The target is ribosome-binding factor A from Gammaproteobacteria.

Target sequence: MAREFSRTDRVAQQVHKEVASILQNEYKHRVGDMPLITVSDVDVSRDLAHAKIFVTIYNSTEEEGKVQIKQLAEYKKFIRSILAKRLRMRSVPDLHFFEDKSIIEGMRISNLVSQTIAKDESKRDQDDSQEQE

Starting minibinder sequence: EEELRRRIFDFLRENRGVFRRDINFRDLDVFIFPILPDIRGFRIIVDGNRVLRLAIDRNGNVFVRDRDGNLLGPFRDPELFRIAFRQ

Co-folded model of the target and the binder:
């Protein structure tokens, strides 16, 4: 039990490192002009068949973020093929890309907390609204 | 590296009531990665069934995301920022 959990997390860490490199060096070269995309987190299923790749996309509207996630999904076979070459695993997980807005939103709120506006929004109980952004 | 792991351990212990974490230093594994020039992310593996994901900004504000996707914070830790960005 604990060993299966630890192995899954080690695989997630390897996938994280390699996908981050692939996005920056291979994917960007293939796609061309795009916003900065970094990998914020990776979650791998216990059977090691699926990897959720959470990415942070900078300086993007909500609509631009959706476009970038769709494009990542369209290139997942390309990304996975490179990942397969870099991992020493016989079976490489299928990739699923998701936008992680929480880090940028948390940073935005932190900057606003040094100002009155962020406090007012916190009191209004807009957690759902903040996460929807 | 060992200073970073020690500071992460202290941070988690100081906030144990919020995160509901009982942690053992010898079982703490920390993977740090860039998110923005002024933001570092951490993947932290602790004893038990939980992996924590942290981010720290330029001002020492720490944000924590649990397995369910809930964002907790900000927590203030200027020392963790100093250690994390000196490497």
């Amino acid at each position: 039990m604990a060993r299966e959990f630890s192995r899954t997390d080690r695989v997630a860490q390897q996938v994280h490192k390699e996908v981050a490199s692939i996005l920056q060096n291979e994917y960007k070269h293939r796609v061309g002009d795009m916003p900065l995309i970094t990998v914020s987190d990776v979650d791998v299923s216990r059977d090691l068949a699926h990897a959720k790749i959470f990415v942070t996309i900078y300086n993007s509207t909500e609509e631009e973020g959706k476009v970038q996630i769709k494009q990542l999904a369209e290139y997942k076979k390309f990304i996975r093929s490179i990942l397969a070459k870099r991992l020493r695993m016989r079976s490489v997980p299928d990739l699923h890309f998701f936008e992680d807005k929480s880090i940028i939103e948390g940073m935005r709120i932190s900057n606003l907390v040094s100002q009155t506006i962020a406090k007012d929004e916190s009191k209004r109980d807009q957690d759902d609204s903040q996460e929807q952004e | 590296e060992e200073e970073l792991r020690r500071r992460i351990f202290d941070f988690l212990r100081e906030n144990r009531g919020v995160f509901r974490r009982d942690i053992n230093f010898r079982d703490l594994d920390v993977f740090i990665f860039p998110i923005l020039p002024d933001i570092r992310g951490f993947r932290i593996i602790v004893d038990g069934n939980r992996v924590l994901r942290l981010a720290i900004d330029r001002n020492g504000n720490v944000f924590v995301r649990d397995r369910d996707g809930n964002l907790l914070g900000p927590f203030r830790d200027p020392e963790l920022f100093r250690i994390a960005f000196r490497q």

All structures and changes in binding described here are computed predictions, not laboratory measurements.

## Trial 1: P34Y and V51H

The P34Y and V51H variant is predicted to bind more loosely than the starting design. Beforehand, P34 in the binder's first strand grazes target T38, and V51 in the third strand rests against target D9. Both replacements are bulkier, but the variant cannot be placed reliably on the target, so there are no new contacts to explain the loss. Neither substitution is kept.

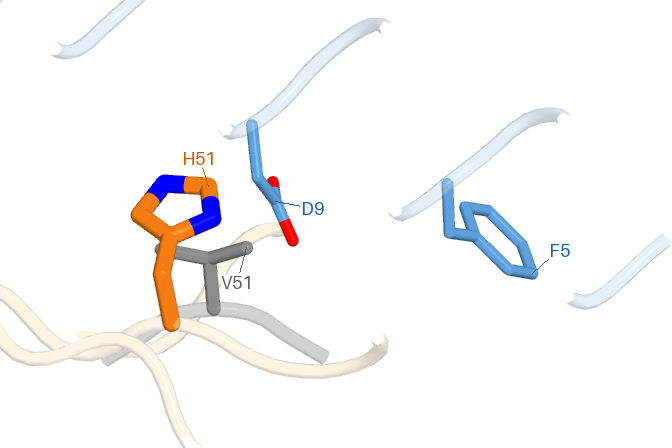
V51H beside target F5 and D9, with the old side chain in gray, the new one in orange and target residues in blue. Throughout, dashed lines are the polar contacts of just the one model drawn; the text goes by what most predictions agree on, which may be fewer bonds.

## Trial 2: G17H and I56V

For G17H with I56V, the prediction is better binding. Binder position 17, in the first helix, makes no lasting target contact with either residue. In the third strand, V56 brushes target M107, whereas I56 has no consistent partner. Elsewhere, binder P37 settles against target L36 and binder L71 against target I103, while binder F63 leaves target G106. These small shifts do not clearly explain the gain. Both substitutions are carried forward.

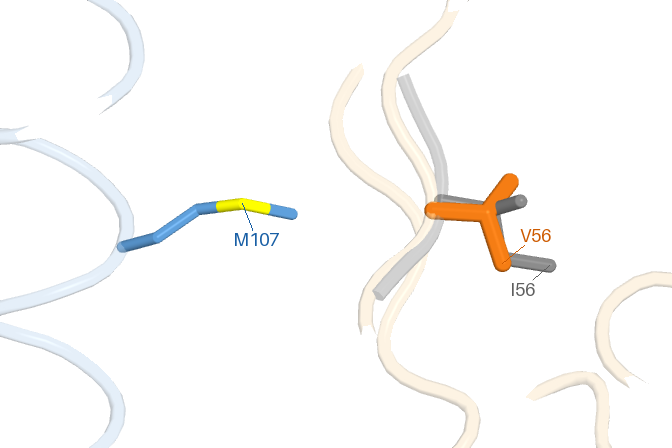
I56V shown with target M107.

## Trial 3: F63M

With F63M, the binder's modelled hold on the target tightens. F63, in the fourth strand, lies against M107 and S110 of a target helix, while M63 covers target I103, G106 and M107. A flexible methionine may fit this largely nonpolar patch better than a rigid ring. Binder D57 and N61 also gain hydrogen bonds to target N111, although binder L71 loses target I103. F63M is kept.

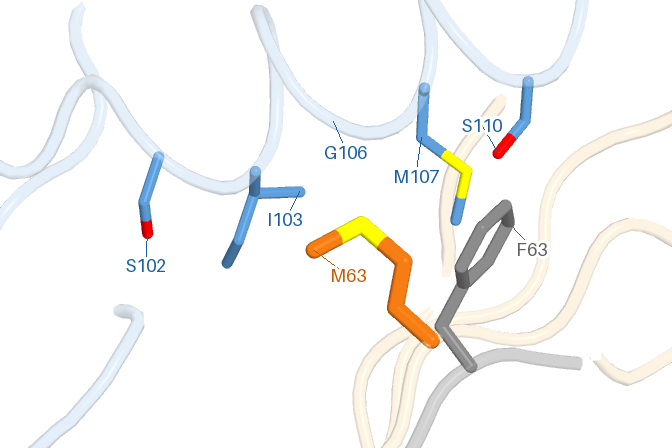
F63M among target S102, I103, G106, M107 and S110.

## Trial 4: N61H

In the N61H variant, predicted binding is about as strong as in the best design so far. N61, in the fourth strand, sits against target S110 and hydrogen-bonds to target N111. Histidine preserves both interactions and adds a hydrogen bond to target S114, with no evident benefit. Either polar side chain seems to suit this site, and N61 stays.

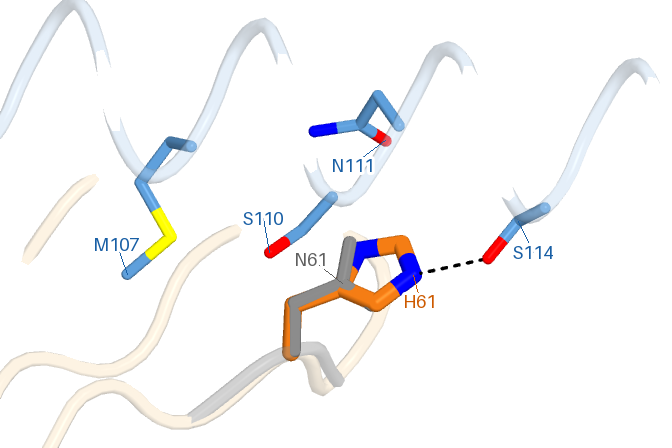
N61H next to target M107, S110, N111 and S114.

## Trial 5: R53P and R65H

If you make R53P and R65H together, predicted binding drops sharply. R53, in the third strand, forms a salt bridge with target D41, which proline only skims. R65, in the fourth, pairs with target D100 and hydrogen-bonds to target S102; histidine engages only S102. The binder also shifts on the target. Losing two charge pairs is a plausible cause, and proline may distort the strand as well. Both substitutions are dropped.

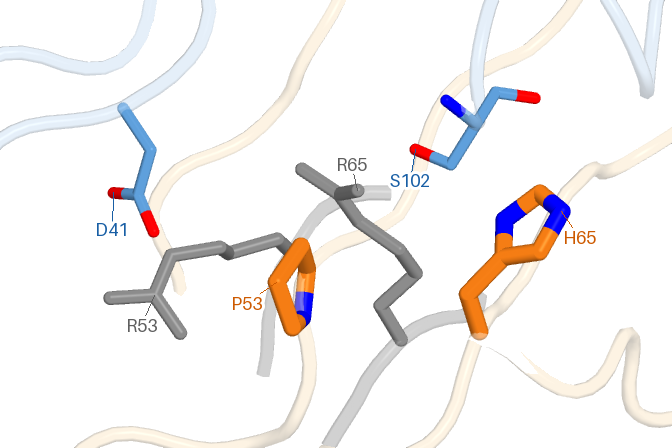
R53P and R65H with target D41 and S102, the old binder overlaid on the new pose.

## Trial 6: D29G and R43Y

Together, D29G and R43Y are expected to strengthen the complex. In the first strand, D29G removes a marginal contact with target Q13. In the second, R43 forms salt bridges with target D9 and D41, whereas Y43 lies against target H16 and D41 and hydrogen-bonds to D41 and the V42 backbone. Binder N49 and R50 also gain hydrogen bonds to target S6 and D9, respectively. Tyrosine's combination of ring and hydroxyl may suit this site, though its effect is not isolated. Both substitutions are carried forward.

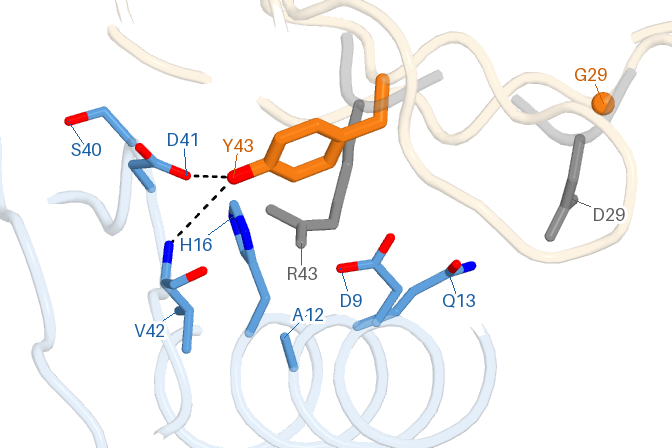
R43Y and D29G with target residues including D9, Q13, H16, D41 and V42.

## Trial 7: Y43R and M63F

The Y43R and M63F variant is predicted to bind far more loosely than the best design so far. Both substitutions restore starting residues. R43 regains a salt bridge with target D41 but lacks tyrosine's contact with target H16, while F63 meets the same target residues as methionine. The binder shifts, and its N49 and R50 lose hydrogen bonds to target S6 and D9. This agrees with the earlier trials at these positions without showing which reversal costs more. Y43 and M63 remain.

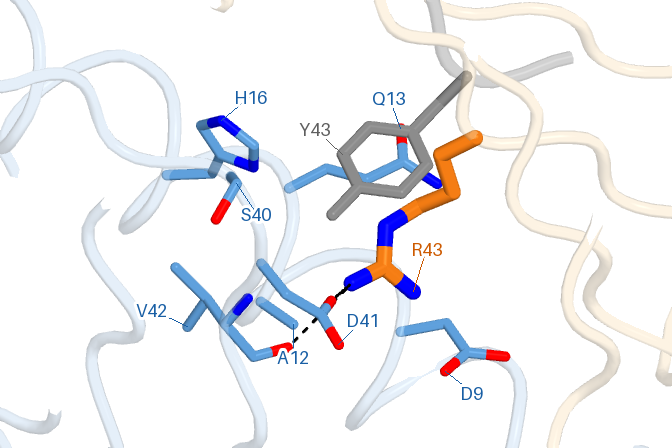
Y43R with target residues including Q13, H16, D41 and V42.

## Trial 8: N61F

For N61F, the prediction is much worse binding. Phenylalanine lies against target I109 and S110 but cannot supply asparagine's hydrogen bond to target N111. The binder moves, and its first strand loses contacts with target H16 and T56. Since histidine is tolerated here and keeps the N111 bond, the trouble is probably lost polarity or extra bulk, rather than a ring as such. N61 is retained.

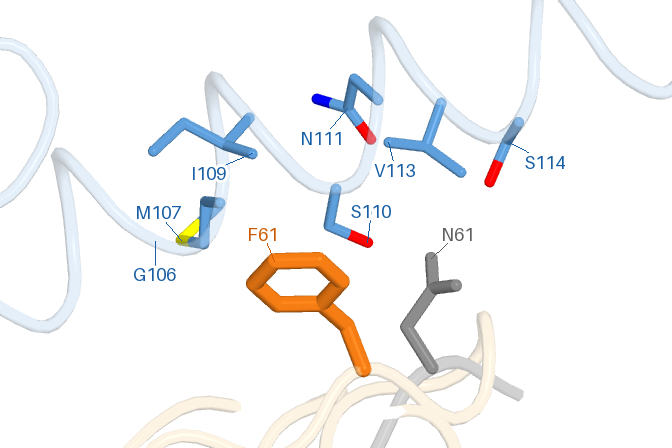
N61F near target I109, S110, N111 and S114.

## Trial 9: R50M and N59E

With R50M and N59E, the binder's computed grip loosens greatly. R50, in the third strand, forms salt bridges with target D9 and D41 and hydrogen-bonds to the target's V42 backbone. Methionine keeps only the bond from its own backbone to D9. In a binder loop, N59 hydrogen-bonds to target N111, which E59 scarcely reaches. Removing a positive charge between two acidic residues probably hurts, though N59E may contribute. Neither is kept.

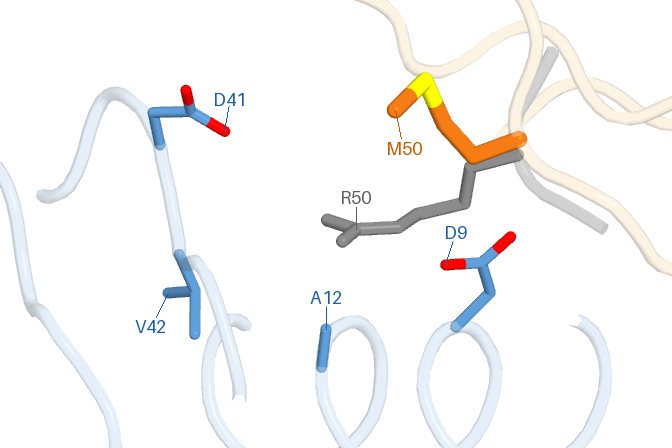
R50M with target D9, A12, D41 and V42.

## Trial 10: N49Y

In the N49Y variant, modelled binding roughly matches that of the best design so far. N49, in the third strand, touches target F5 and hydrogen-bonds to target S6. Tyrosine spreads over target A2, F5 and S6 and bonds to the A2 backbone instead, while binder R65 loses its salt bridge with target D41. The gains and losses may simply balance, and N49 stays.

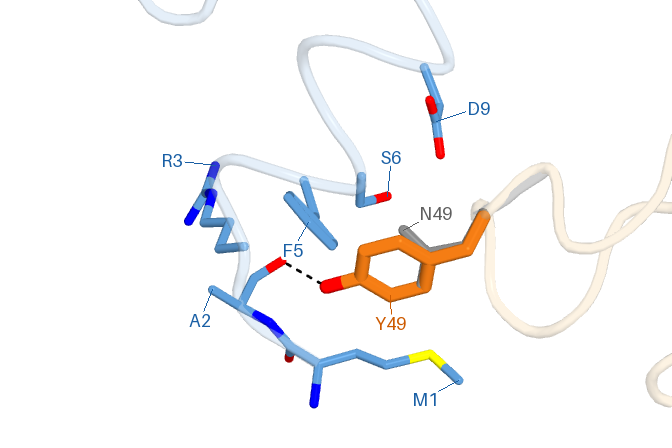
N49Y with target residues including A2, F5 and S6.

## Trial 11: F33D

If you make F33D, predicted binding falls steeply. F33, in the first strand, rests against target H16 and S40, and no reliable arrangement of the complex emerges with aspartate. The substitution removes a broad aromatic surface and would put a negative charge near target D41, either of which could be responsible. F33 is retained.

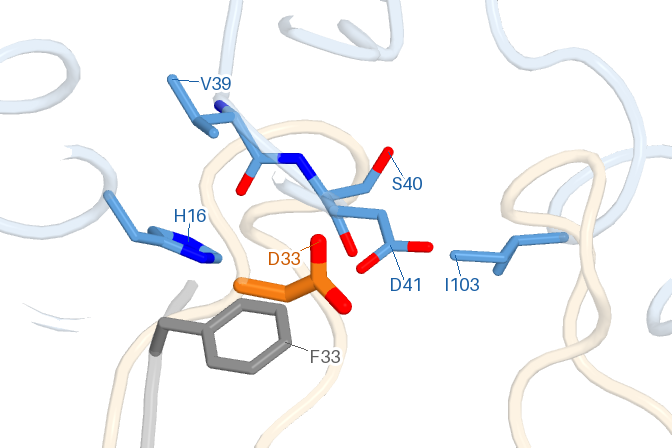
F33D overlaid on the earlier design's pose, with target H16, V39, S40, D41 and I103.

## Trial 12: Y43E and R50M

Y43E and R50M together are expected to weaken the complex severely. Binder Y43 and R50 both engage target D41 and the V42 backbone, and R50 also pairs with target D9. The variant has no dependable placement, but adding an acid and removing a base beside these aspartates plausibly creates repulsion. R50M is shared with trial 9, though neither trial isolates it. Both substitutions are discarded.

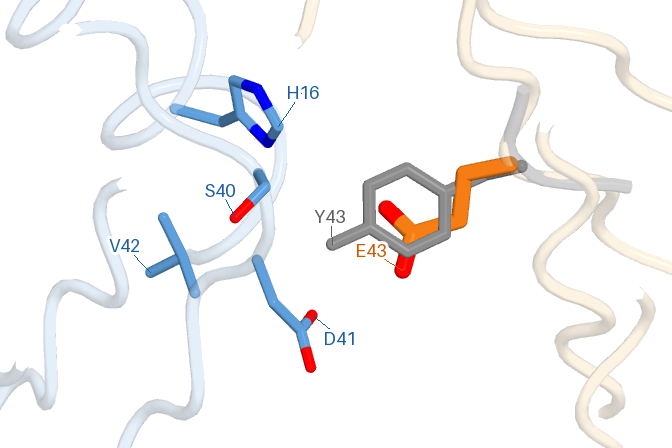
Y43E overlaid on the earlier design's pose, with target H16, S40, D41 and V42.

## Trial 13: I39F and D57V

The I39F and D57V variant is predicted to bind far more loosely than the best design so far. I39, in the second strand, nestles against target I103 and M107. D57, in the third, touches target M107 and hydrogen-bonds to target N111. The variant's position is too uncertain to give new contacts. Phenylalanine may crowd the patch, and valine's side chain cannot hydrogen-bond. Neither is kept.

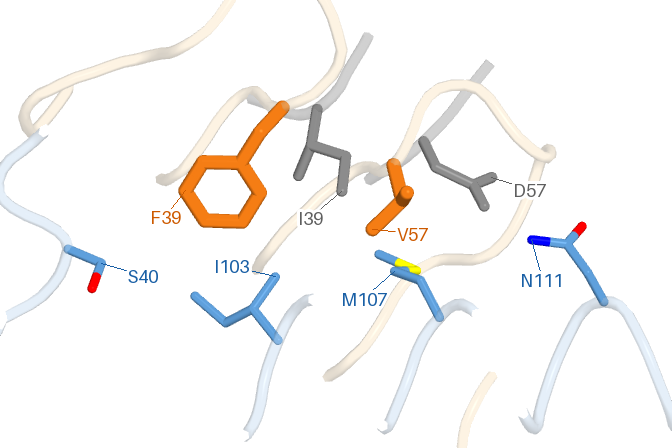
I39F and D57V overlaid on the earlier design's pose, with target S40, I103, M107 and N111.

## Trial 14: F33Y

For F33Y, the prediction is worse binding. Tyrosine keeps the ring contacts with target H16 and S40 and adds a hydrogen bond to the S40 backbone. Farther away, binder R65 loses its salt bridge with target D41, and binder R67 leaves target F5. The local contacts do not explain the decline, though accommodating the hydroxyl may cost more than its bond returns. F33 stays.

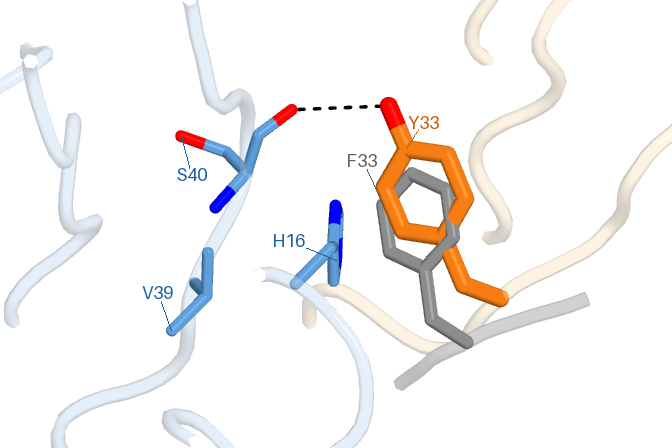
F33Y beside target H16, V39 and S40.

## Trial 15: L36V

With L36V, the binder's predicted hold is essentially unchanged. Binder L36, in the first strand, reaches target T56, Y58 and I104, while the shorter valine meets only Y58. Binder R53 and R65 also lose some polar contacts, and binder Y43 gains a hydrogen bond to target H16. The position appears to tolerate a smaller nonpolar residue, but the substitution is not carried forward.

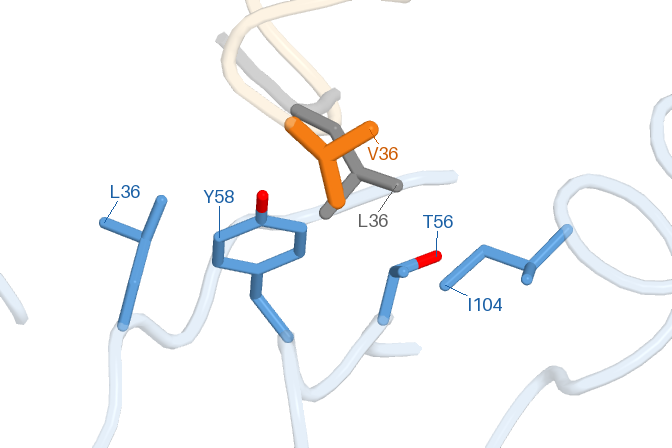
Binder L36V with the target's L36, T56, Y58 and I104.

## Trial 16: P74A

In the P74A variant, computed binding is weaker than in the best design so far. Proline and alanine at this binder loop position both just graze target S110, so direct contact does not explain the result. Elsewhere, binder D57 loses its hydrogen bond to target N111 and binder M63 leaves target I103, while other contacts form. Proline's rigidity may help position the neighbouring strands. P74 is retained.

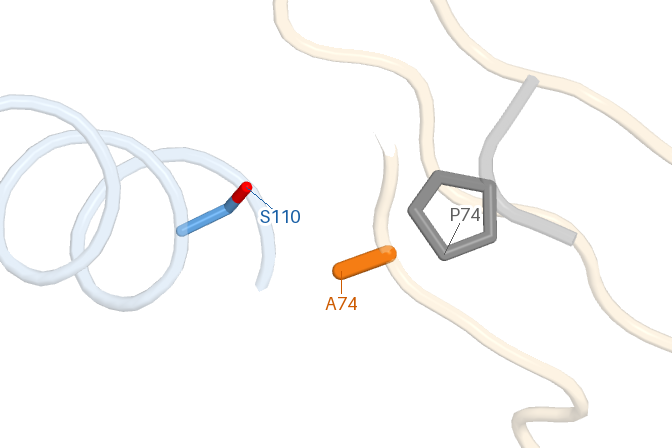
P74A shown with target S110.

## The final design

The best design overall comes from trial 6 and carries G17H, D29G, R43Y, I56V and F63M. It is predicted to bind far better than the starting design, and its interface is modelled with confidence.

Final sequence: EEELRRRIFDFLRENRHVFRRDINFRDLGVFIFPILPDIRGFYIIVDGNRVLRLAVDRNGNVMVRDRDGNLLGPFRDPELFRIAFRQ

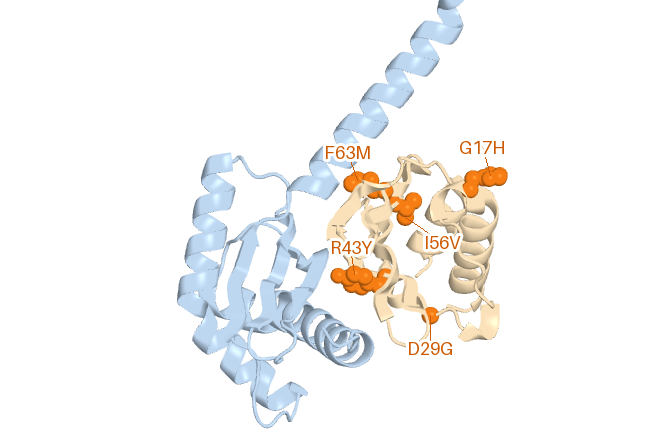
The whole final complex, with the target in pale blue, the binder in pale orange and the side chains that differ from the start as orange spheres.

## What this target wants

Around target D9, D41 and D100, the predictions favor arginines at binder positions 50, 53 and 65, with tyrosine at 43 spanning target H16, D41 and V42. These preferences come from paired substitutions, so each residue's share is uncertain.

Along the target helix from I103 to N111, they favor nonpolar binder I39 and M63 against target I103 and M107, then hydrogen-bonding residues at binder 57, 59 and 61 facing target N111. Asparagine and histidine serve about equally at 61.

In the binder's first strand, F31, F33, I35 and L36 supply nonpolar contacts, with phenylalanine preferred at 33. Valine at 36 and, in the third strand, tyrosine at 49 are tolerated without predicted gain.

The predictions argue against aspartate or tyrosine at binder 33, phenylalanine at 61 and alanine at 74. Less directly, they disfavor stripping positive charge from, or adding negative charge to, the surface facing the target's aspartates.